Designing a minibinder for bacterial ribosomal protein uL23

The target is the bacterial large ribosomal subunit protein uL23: MNAYDVIKRPVITEKNTFLMDQGQYTFEVDPKSTKHDVKAAVEEIFKVNVLAVNTINVPSKVKLKRRRGGRPIVGRTSSWKKAIVKLAPGQRIEIFEGV

The starting binder is: SEEEEERLARHRLRLGAYFAQQLLGEFPDEDIDEEARRAAMELIRAVRRLRRDGSPRSMREARRAARRFNRALRRMLRRRRERQ

Structure prediction before any mutation:
Amino acid sequence: MNAYDVIKRPVITEKNTFLMDQGQYTFEVDPKSTKHDVKAAVEEIFKVNVLAVNTINVPSKVKLKRRRGGRPIVGRTSSWKKAIVKLAPGQRIEIFEGV
Amino acid sequence: SEEEEERLARHRLRLGAYFAQQLLGEFPDEDIDEEARRAAMELIRAVRRLRRDGSPRSMREARRAARRFNRALRRMLRRRRERQ
């Protein structure tokens, strides 16, 4: 699987900023990707060594959408796959400074 | 190849812009370092310009903005660690 197709976007939350300081980075990844696909993609894109990958399927959530002047309608967020990537000691992803 | 490296560079810049947008949306304004906030906004704007015109100038500006954002983010994260 092409590295560009595997890594969709980085994910940041208040909770995971602590992990980034420890060399762990979180990405949204293609649902069909494997841990091996994620490792290869991160190593190719960011030129780092990946020690471990953990994937988590994030389920969809029910969401109420408002219409102006009308009843709320029911929508759902999409499910997605999260990958937490641990880098070799001393390595960092310099948030896209590349080269 | 050179074409592949250019494509990867553009992809990395797009990922950086998404990261910057998330930073601004996930953290309360009082918890974001002012330097990091400004750098995030500059990167977002620079990547938008790059996607619109694709020029070498826009690419250089986006790369510069990304480097500034990376430095500001590292400082912010270090300060948060020291508070613990």

All structures and binding outcomes here are computed predictions, not laboratory measurements.

1. Problem: Is binding impaired by the binder substitutions Glu26Arg and Arg67Lys? Solution: No, it is predicted to be preserved. In the binder's first helix, Arg26 only grazes target Ile12, as Glu26 did. In the third, Lys67 gives up arginine's packing against target Glu97, apparently at little cost. The starting design remains the running best.

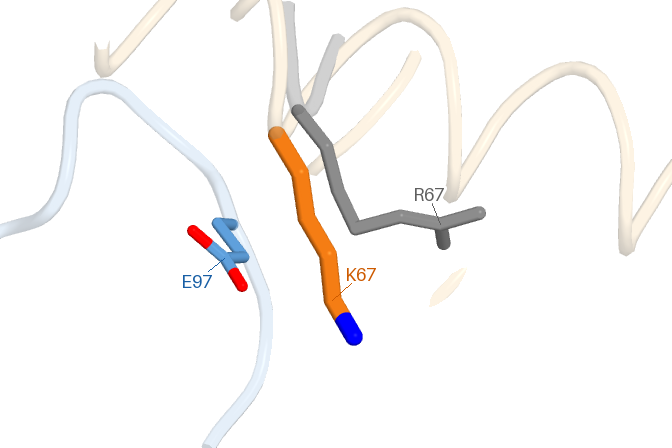
Arg67Lys beside target Glu97, with the old side chain gray, the new one orange and target residues blue. In every panel, a dashed line is a polar contact in that particular model; the text follows the consensus of the predictions, so the two can differ.

2. Problem: What happens to binding in the Tyr18Met mutant? Solution: It is predicted to go up. Both side chains reach from the first helix to pack against target Arg9, but binder Gln22 now also hydrogen-bonds to that arginine. Flexible methionine may fit along arginine's hydrocarbon stem better than a rigid ring does. This mutant becomes the running best.

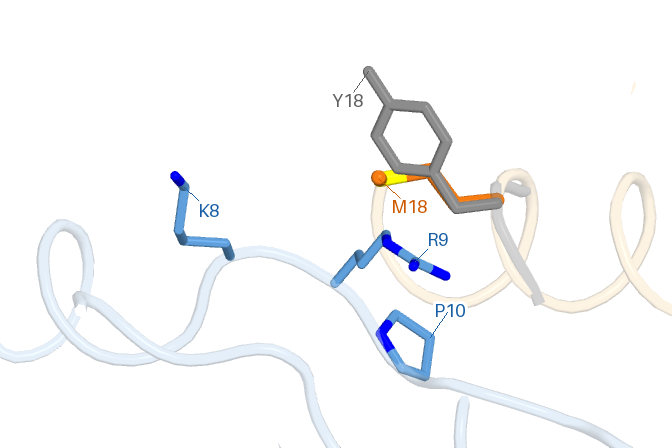
Tyr18Met with target Lys8, Arg9 and Pro10.

3. Problem: Do Met18Glu and Phe19Ile together tend to improve or spoil binding? Solution: In the model, they spoil it. Glu18 lies against target Arg9 and Pro10 but forms no salt bridge. Next door, Ile19 keeps to the target's hydrophobic patch of Pro10, Ile12 and Ile95, losing Met20 and gaining Phe96. Either substitution could be responsible, and neither is kept.

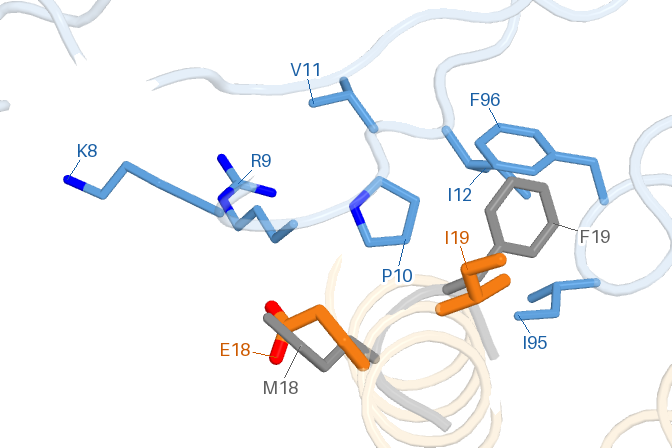
Met18Glu and Phe19Ile with target Arg9, Pro10, Ile12, Ile95 and Phe96.

4. Problem: Is binding impaired by Gln22Val? Solution: Yes, severely, according to the prediction. From the first helix, Gln22 hydrogen-bonds to target Arg9 and the backbone of Pro10 and Ile12. Valine's side chain cannot make such bonds, and the model finds no reliable placement for the binder. The amide probably serves as an anchor, and Gln22 stays.

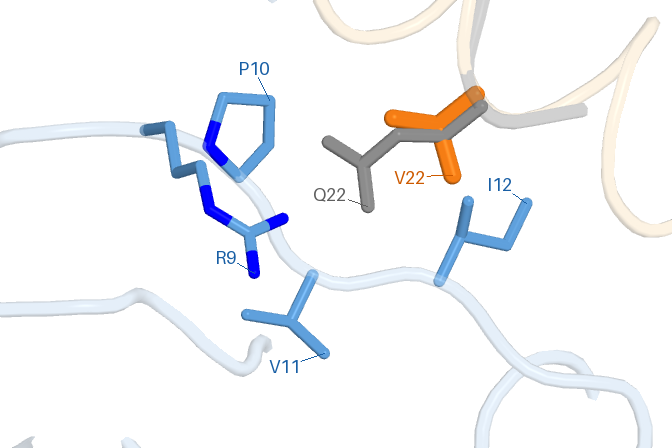
Gln22Val with target Arg9, Pro10, Val11 and Ile12.

5. Problem: What happens to binding in the Arg74Tyr mutant? Solution: It is expected to stay put. This third-helix position trades a salt bridge with target Glu94 for a hydrogen bond to target Tyr25 and packing against target Arg92. The gains and losses seem to cancel, and the running best is unchanged.

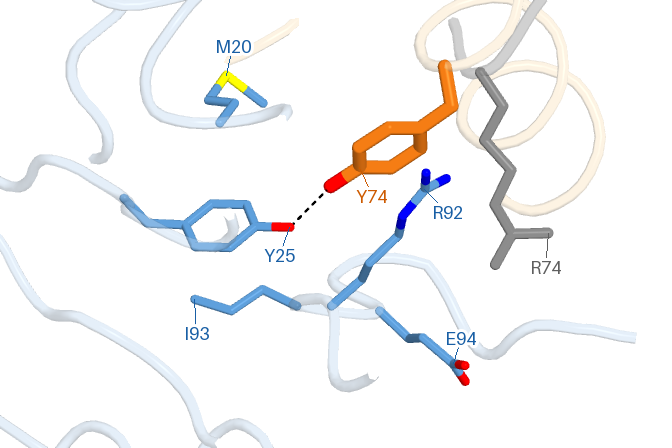
Arg74Tyr with target Tyr25, Arg92 and Glu94.

6. Problem: Does Met18Ala tend to improve or spoil binding? Solution: It tends to spoil predicted binding. Methionine rests against target Arg9, whereas alanine's lone methyl group only brushes target Pro10. The position seems to need some reach, and new packing between binder Arg63 and target Val99 does not compensate. Met18 is retained.

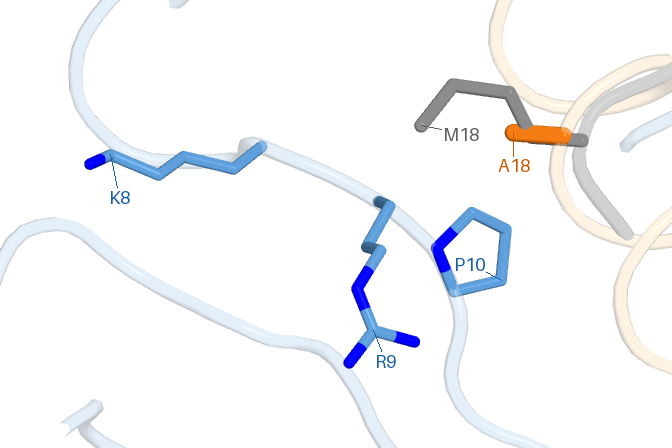
Met18Ala with target Lys8, Arg9 and Pro10.

7. Problem: Is binding impaired by Gln22Leu with Asn70Trp? Solution: Yes, the predicted loss is large. Gln22's hydrogen bonds go, as does the one from third-helix Asn70 to target Glu94, and no dependable bound arrangement emerges. Given the valine result, losing Gln22 may be explanation enough, but the bulky tryptophan is untested alone. Both are discarded.

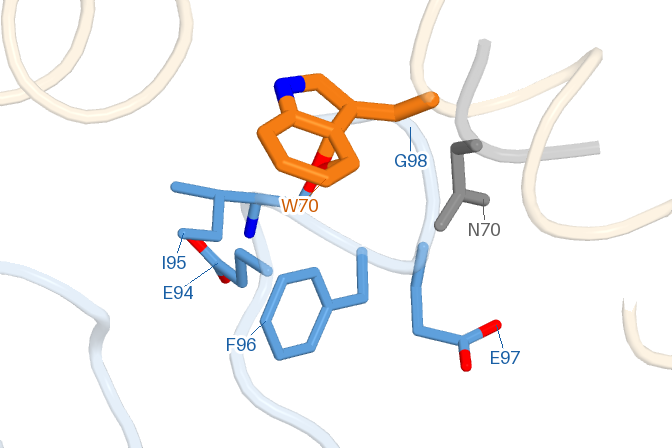
Asn70Trp with target Glu94, Ile95, Phe96 and Glu97.

8. Problem: What happens to binding in the His11Phe mutant? Solution: It goes up in the model. This first-helix position packs against target Tyr4 and Ile45 both before and after. A wholly nonpolar ring probably suits these aromatic and aliphatic neighbors better than histidine, whose nitrogens are costly to remove from water. Phe11 joins Met18 in the running best.

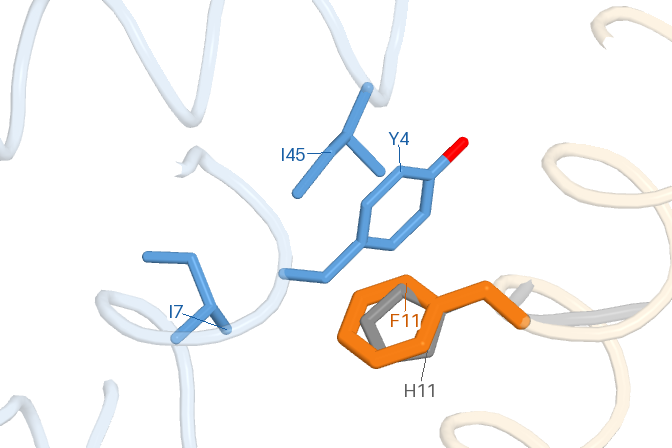
His11Phe with target Tyr4, Ile7 and Ile45.

9. Problem: Does Arg63Lys tend to improve or spoil binding? Solution: It seems to do neither in the prediction. From the third helix, Arg63 only skims Gly98 and Val99 at the target's C-terminus, and lysine makes no lasting contact. There is apparently little to lose, and the running best stands.

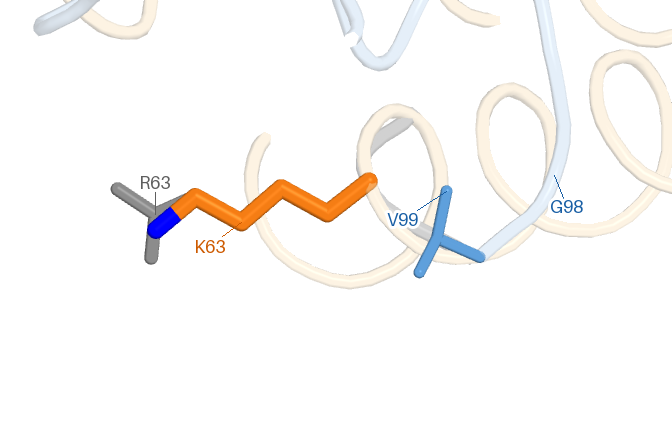
Arg63Lys with target Gly98 and Val99.

10. Problem: Is binding impaired by Leu8Met with Glu26Asn? Solution: Not at all; it is predicted to be enhanced. Early in the first helix, Met8 keeps leucine's packing on target Tyr4 and exchanges target Ile45 for Glu44. Asn26 hydrogen-bonds to the backbone of target Ile12, which Glu26 hardly reached. That bond is a plausible cause, though neither substitution is tested alone. Both enter the running best.

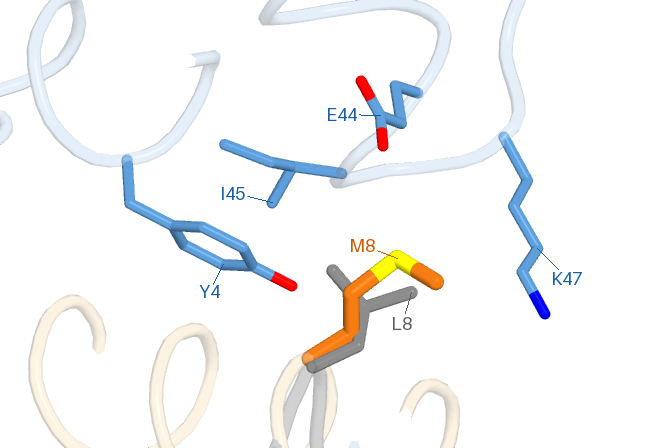
Leu8Met with target Tyr4, Glu44, Ile45 and Lys47.

11. Problem: What happens to binding in the Phe19Trp, Phe69Ile mutant? Solution: It is predicted to go down. Trp19 keeps most of phenylalanine's partners but loses target Met20, while Ile69, in the third helix, still packs against target Phe96. The larger ring may fit awkwardly, or Phe96 may prefer an aromatic neighbor; the contacts do not settle it. Neither substitution is kept.

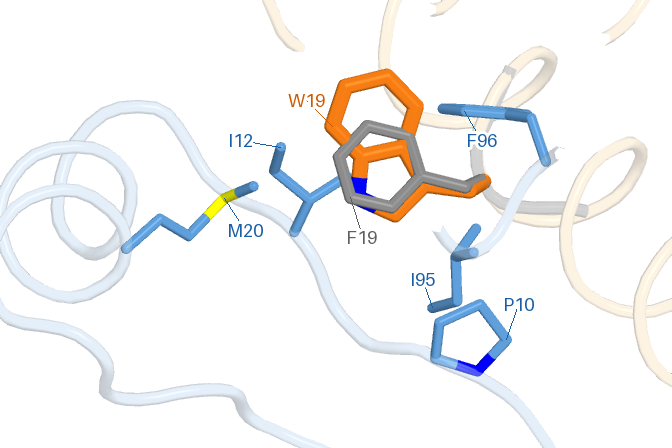
Phe19Trp with target Pro10, Ile12, Met20, Ile95 and Phe96.

12. Problem: Does Phe19Asp tend to improve or spoil binding? Solution: It spoils computed binding badly. Phenylalanine nestles among target Pro10, Ile12, Met20, Ile95 and Phe96, while aspartate holds on to Pro10 alone. The likely reason is that a short, charged side chain neither fills this greasy patch nor finds a polar partner there. Phe19 stays.

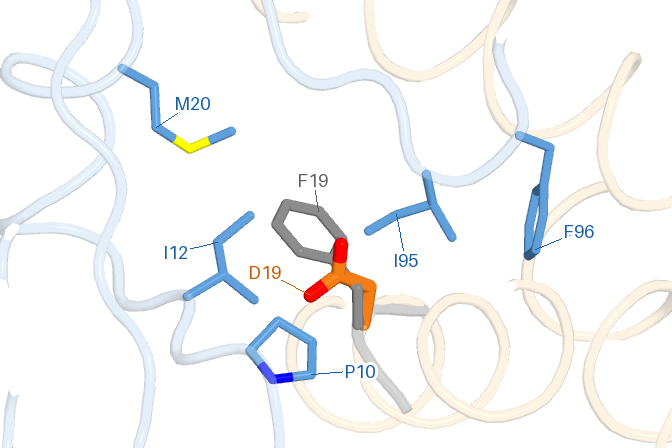
Phe19Asp with target Pro10, Ile12, Met20, Ile95 and Phe96.

13. Problem: Is binding impaired by combining Arg63Lys and Arg74Tyr? Solution: No, it is preserved in the model, as with each alone. Lys63 loses the backbone hydrogen bond that Arg63 makes to target Val99 in the running best. Tyr74 gives up the salt bridge to target Glu94, but packs on target Met20 and Arg92 and hydrogen-bonds to Tyr25 and the Ile93 backbone. More contacts need not mean a better design, and the pair is left behind.

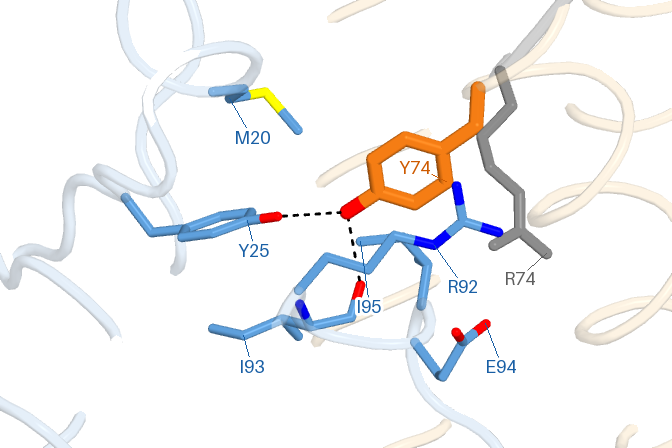
Arg74Tyr with target Met20, Tyr25, Arg92, Ile93 and Glu94.

14. Problem: What happens to binding in the Leu23Arg mutant? Solution: It is predicted to fall sharply. Both first-helix side chains merely graze target Ile12, so the direct contact explains little. However, binder Phe19 loses target Pro10 and Met20, and binder Arg12 leaves target Phe46 for the C-terminal tail. A charge beside the hydrophobic patch may unsettle the whole fit. Leu23 is retained.

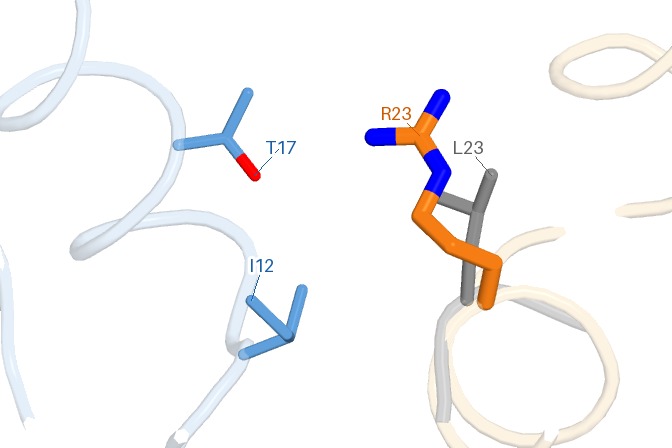
Leu23Arg with target Ile12 and Thr17.

15. Problem: Does Pro28Asn tend to improve or spoil binding? Solution: It is expected to do neither. In the loop after the first helix, proline has only a glancing contact with target Glu14, whereas Asn28 hydrogen-bonds to it through its own backbone. Such a bond at the rim may be worth little more than one to water. The running best stands.

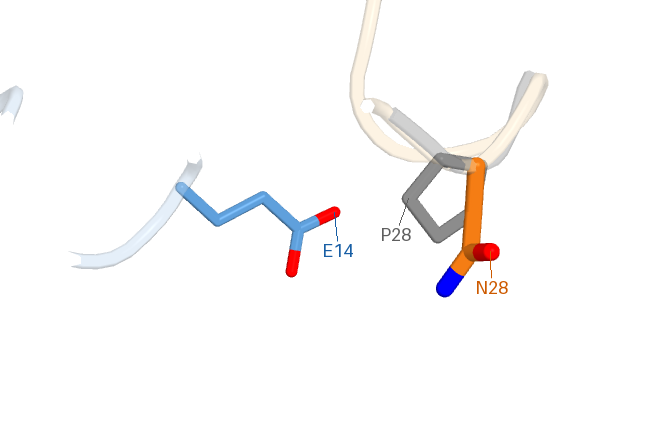
Pro28Asn with target Glu14.

16. Problem: Is binding impaired by Leu23Phe? Solution: No, predicted binding holds. Like leucine, phenylalanine only brushes target Ile12, and a new salt bridge from binder Arg80 to target Glu14 brings no clear gain. Set against the arginine result, this suggests that the position tolerates bulk better than positive charge. Leu23 stays.

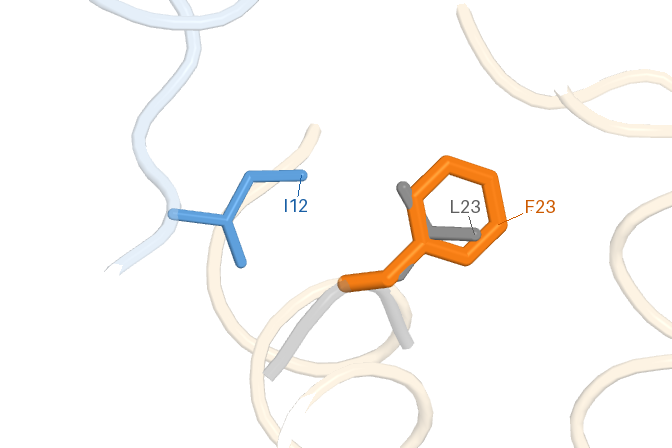
Leu23Phe with target Ile12.

17. Problem: What happens to binding in the Met8Ile, Leu77Ser mutant? Solution: It stays put in the model. Ile8 packs against target Ile45 instead of Tyr4 and Glu44. In the third helix, Ser77 gives up leucine's contact with target Thr17 and lies just within reach of target Asp21. Both positions look forgiving, unless their effects cancel. Neither substitution is adopted.

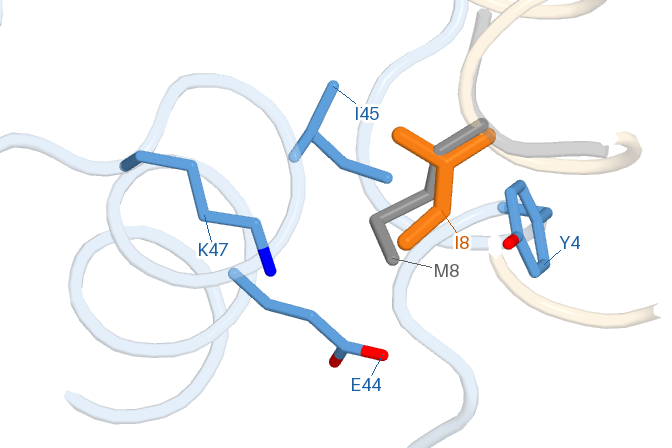
Met8Ile with target Tyr4, Glu44, Ile45 and Lys47.

18. Problem: Do Phe19Val and Phe27Leu together tend to improve or spoil binding? Solution: They seem to do neither in the prediction. Val19 keeps target Pro10, Ile12 and Ile95 but loses Met20 and Phe96. In the loop, Leu27 keeps target Glu14 and Thr17 but loses Ile12 and Thr13. The contacts do not explain this tolerance, but it shows that position 19 need not always be aromatic. The running best keeps both rings.

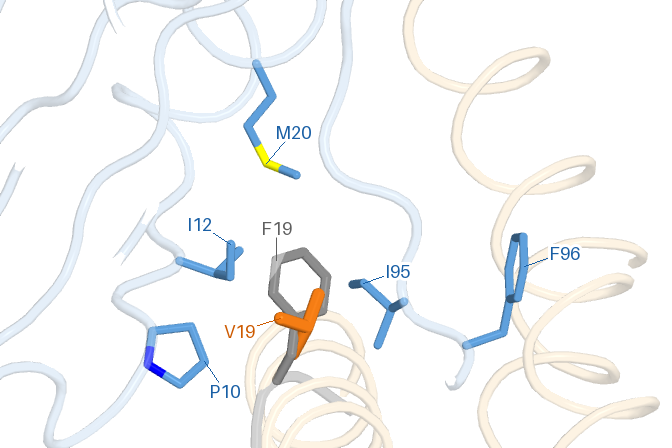
Phe19Val with target Pro10, Ile12, Met20, Ile95 and Phe96.

19. Problem: Is binding impaired by Glu5Gly? Solution: No, it is predicted to be preserved. Near the start of the first helix, glycine removes a salt bridge to target Lys47. That pair probably lies exposed to water and contributes little. The running best is unchanged.

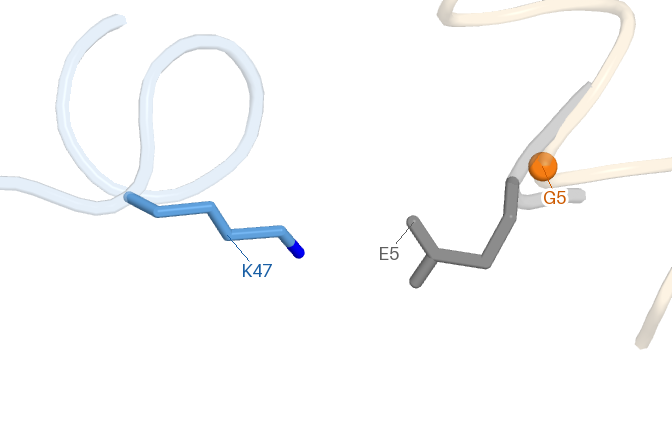
Glu5Gly with target Lys47.

The best design overall is mutant 10, which carries Leu8Met, His11Phe, Tyr18Met and Glu26Asn. It has a confidently modelled interface and is predicted to bind far better than the start: SEEEEERMARFRLRLGAMFAQQLLGNFPDEDIDEEARRAAMELIRAVRRLRRDGSPRSMREARRAARRFNRALRRMLRRRRERQ

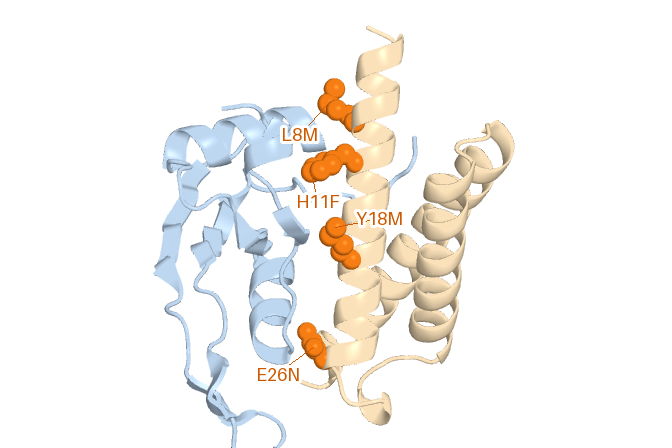
The final complex, with the target pale blue, the binder pale orange and side chains that differ from the start as orange spheres.

What does this target want from a binder? The predictions favor a first helix that combines nonpolar packing with hydrogen bonds to the target's backbone. They favor phenylalanine at binder position 11 against target Tyr4 and Ile45, and a long, flexible methionine at 18 along target Arg9. Position 19 suits a hydrophobic side chain facing target Pro10, Ile12 and Ile95, with phenylalanine the safest choice. Binder Arg12 and Leu15 also pack against the target around Phe46, though neither is tested.

For polar anchoring, the predictions favor binder Gln22, bonded to the backbone of target Pro10 and Ile12. Asn26 adds a bond to the same stretch, but shares its credit with Met8. Binder positions 5, 28, 63 and 74 appear more permissive, and gaining or losing a peripheral salt bridge changes little. The predictions argue against alanine at binder position 18, aspartate at 19, arginine at 23, and a nonpolar replacement for Gln22.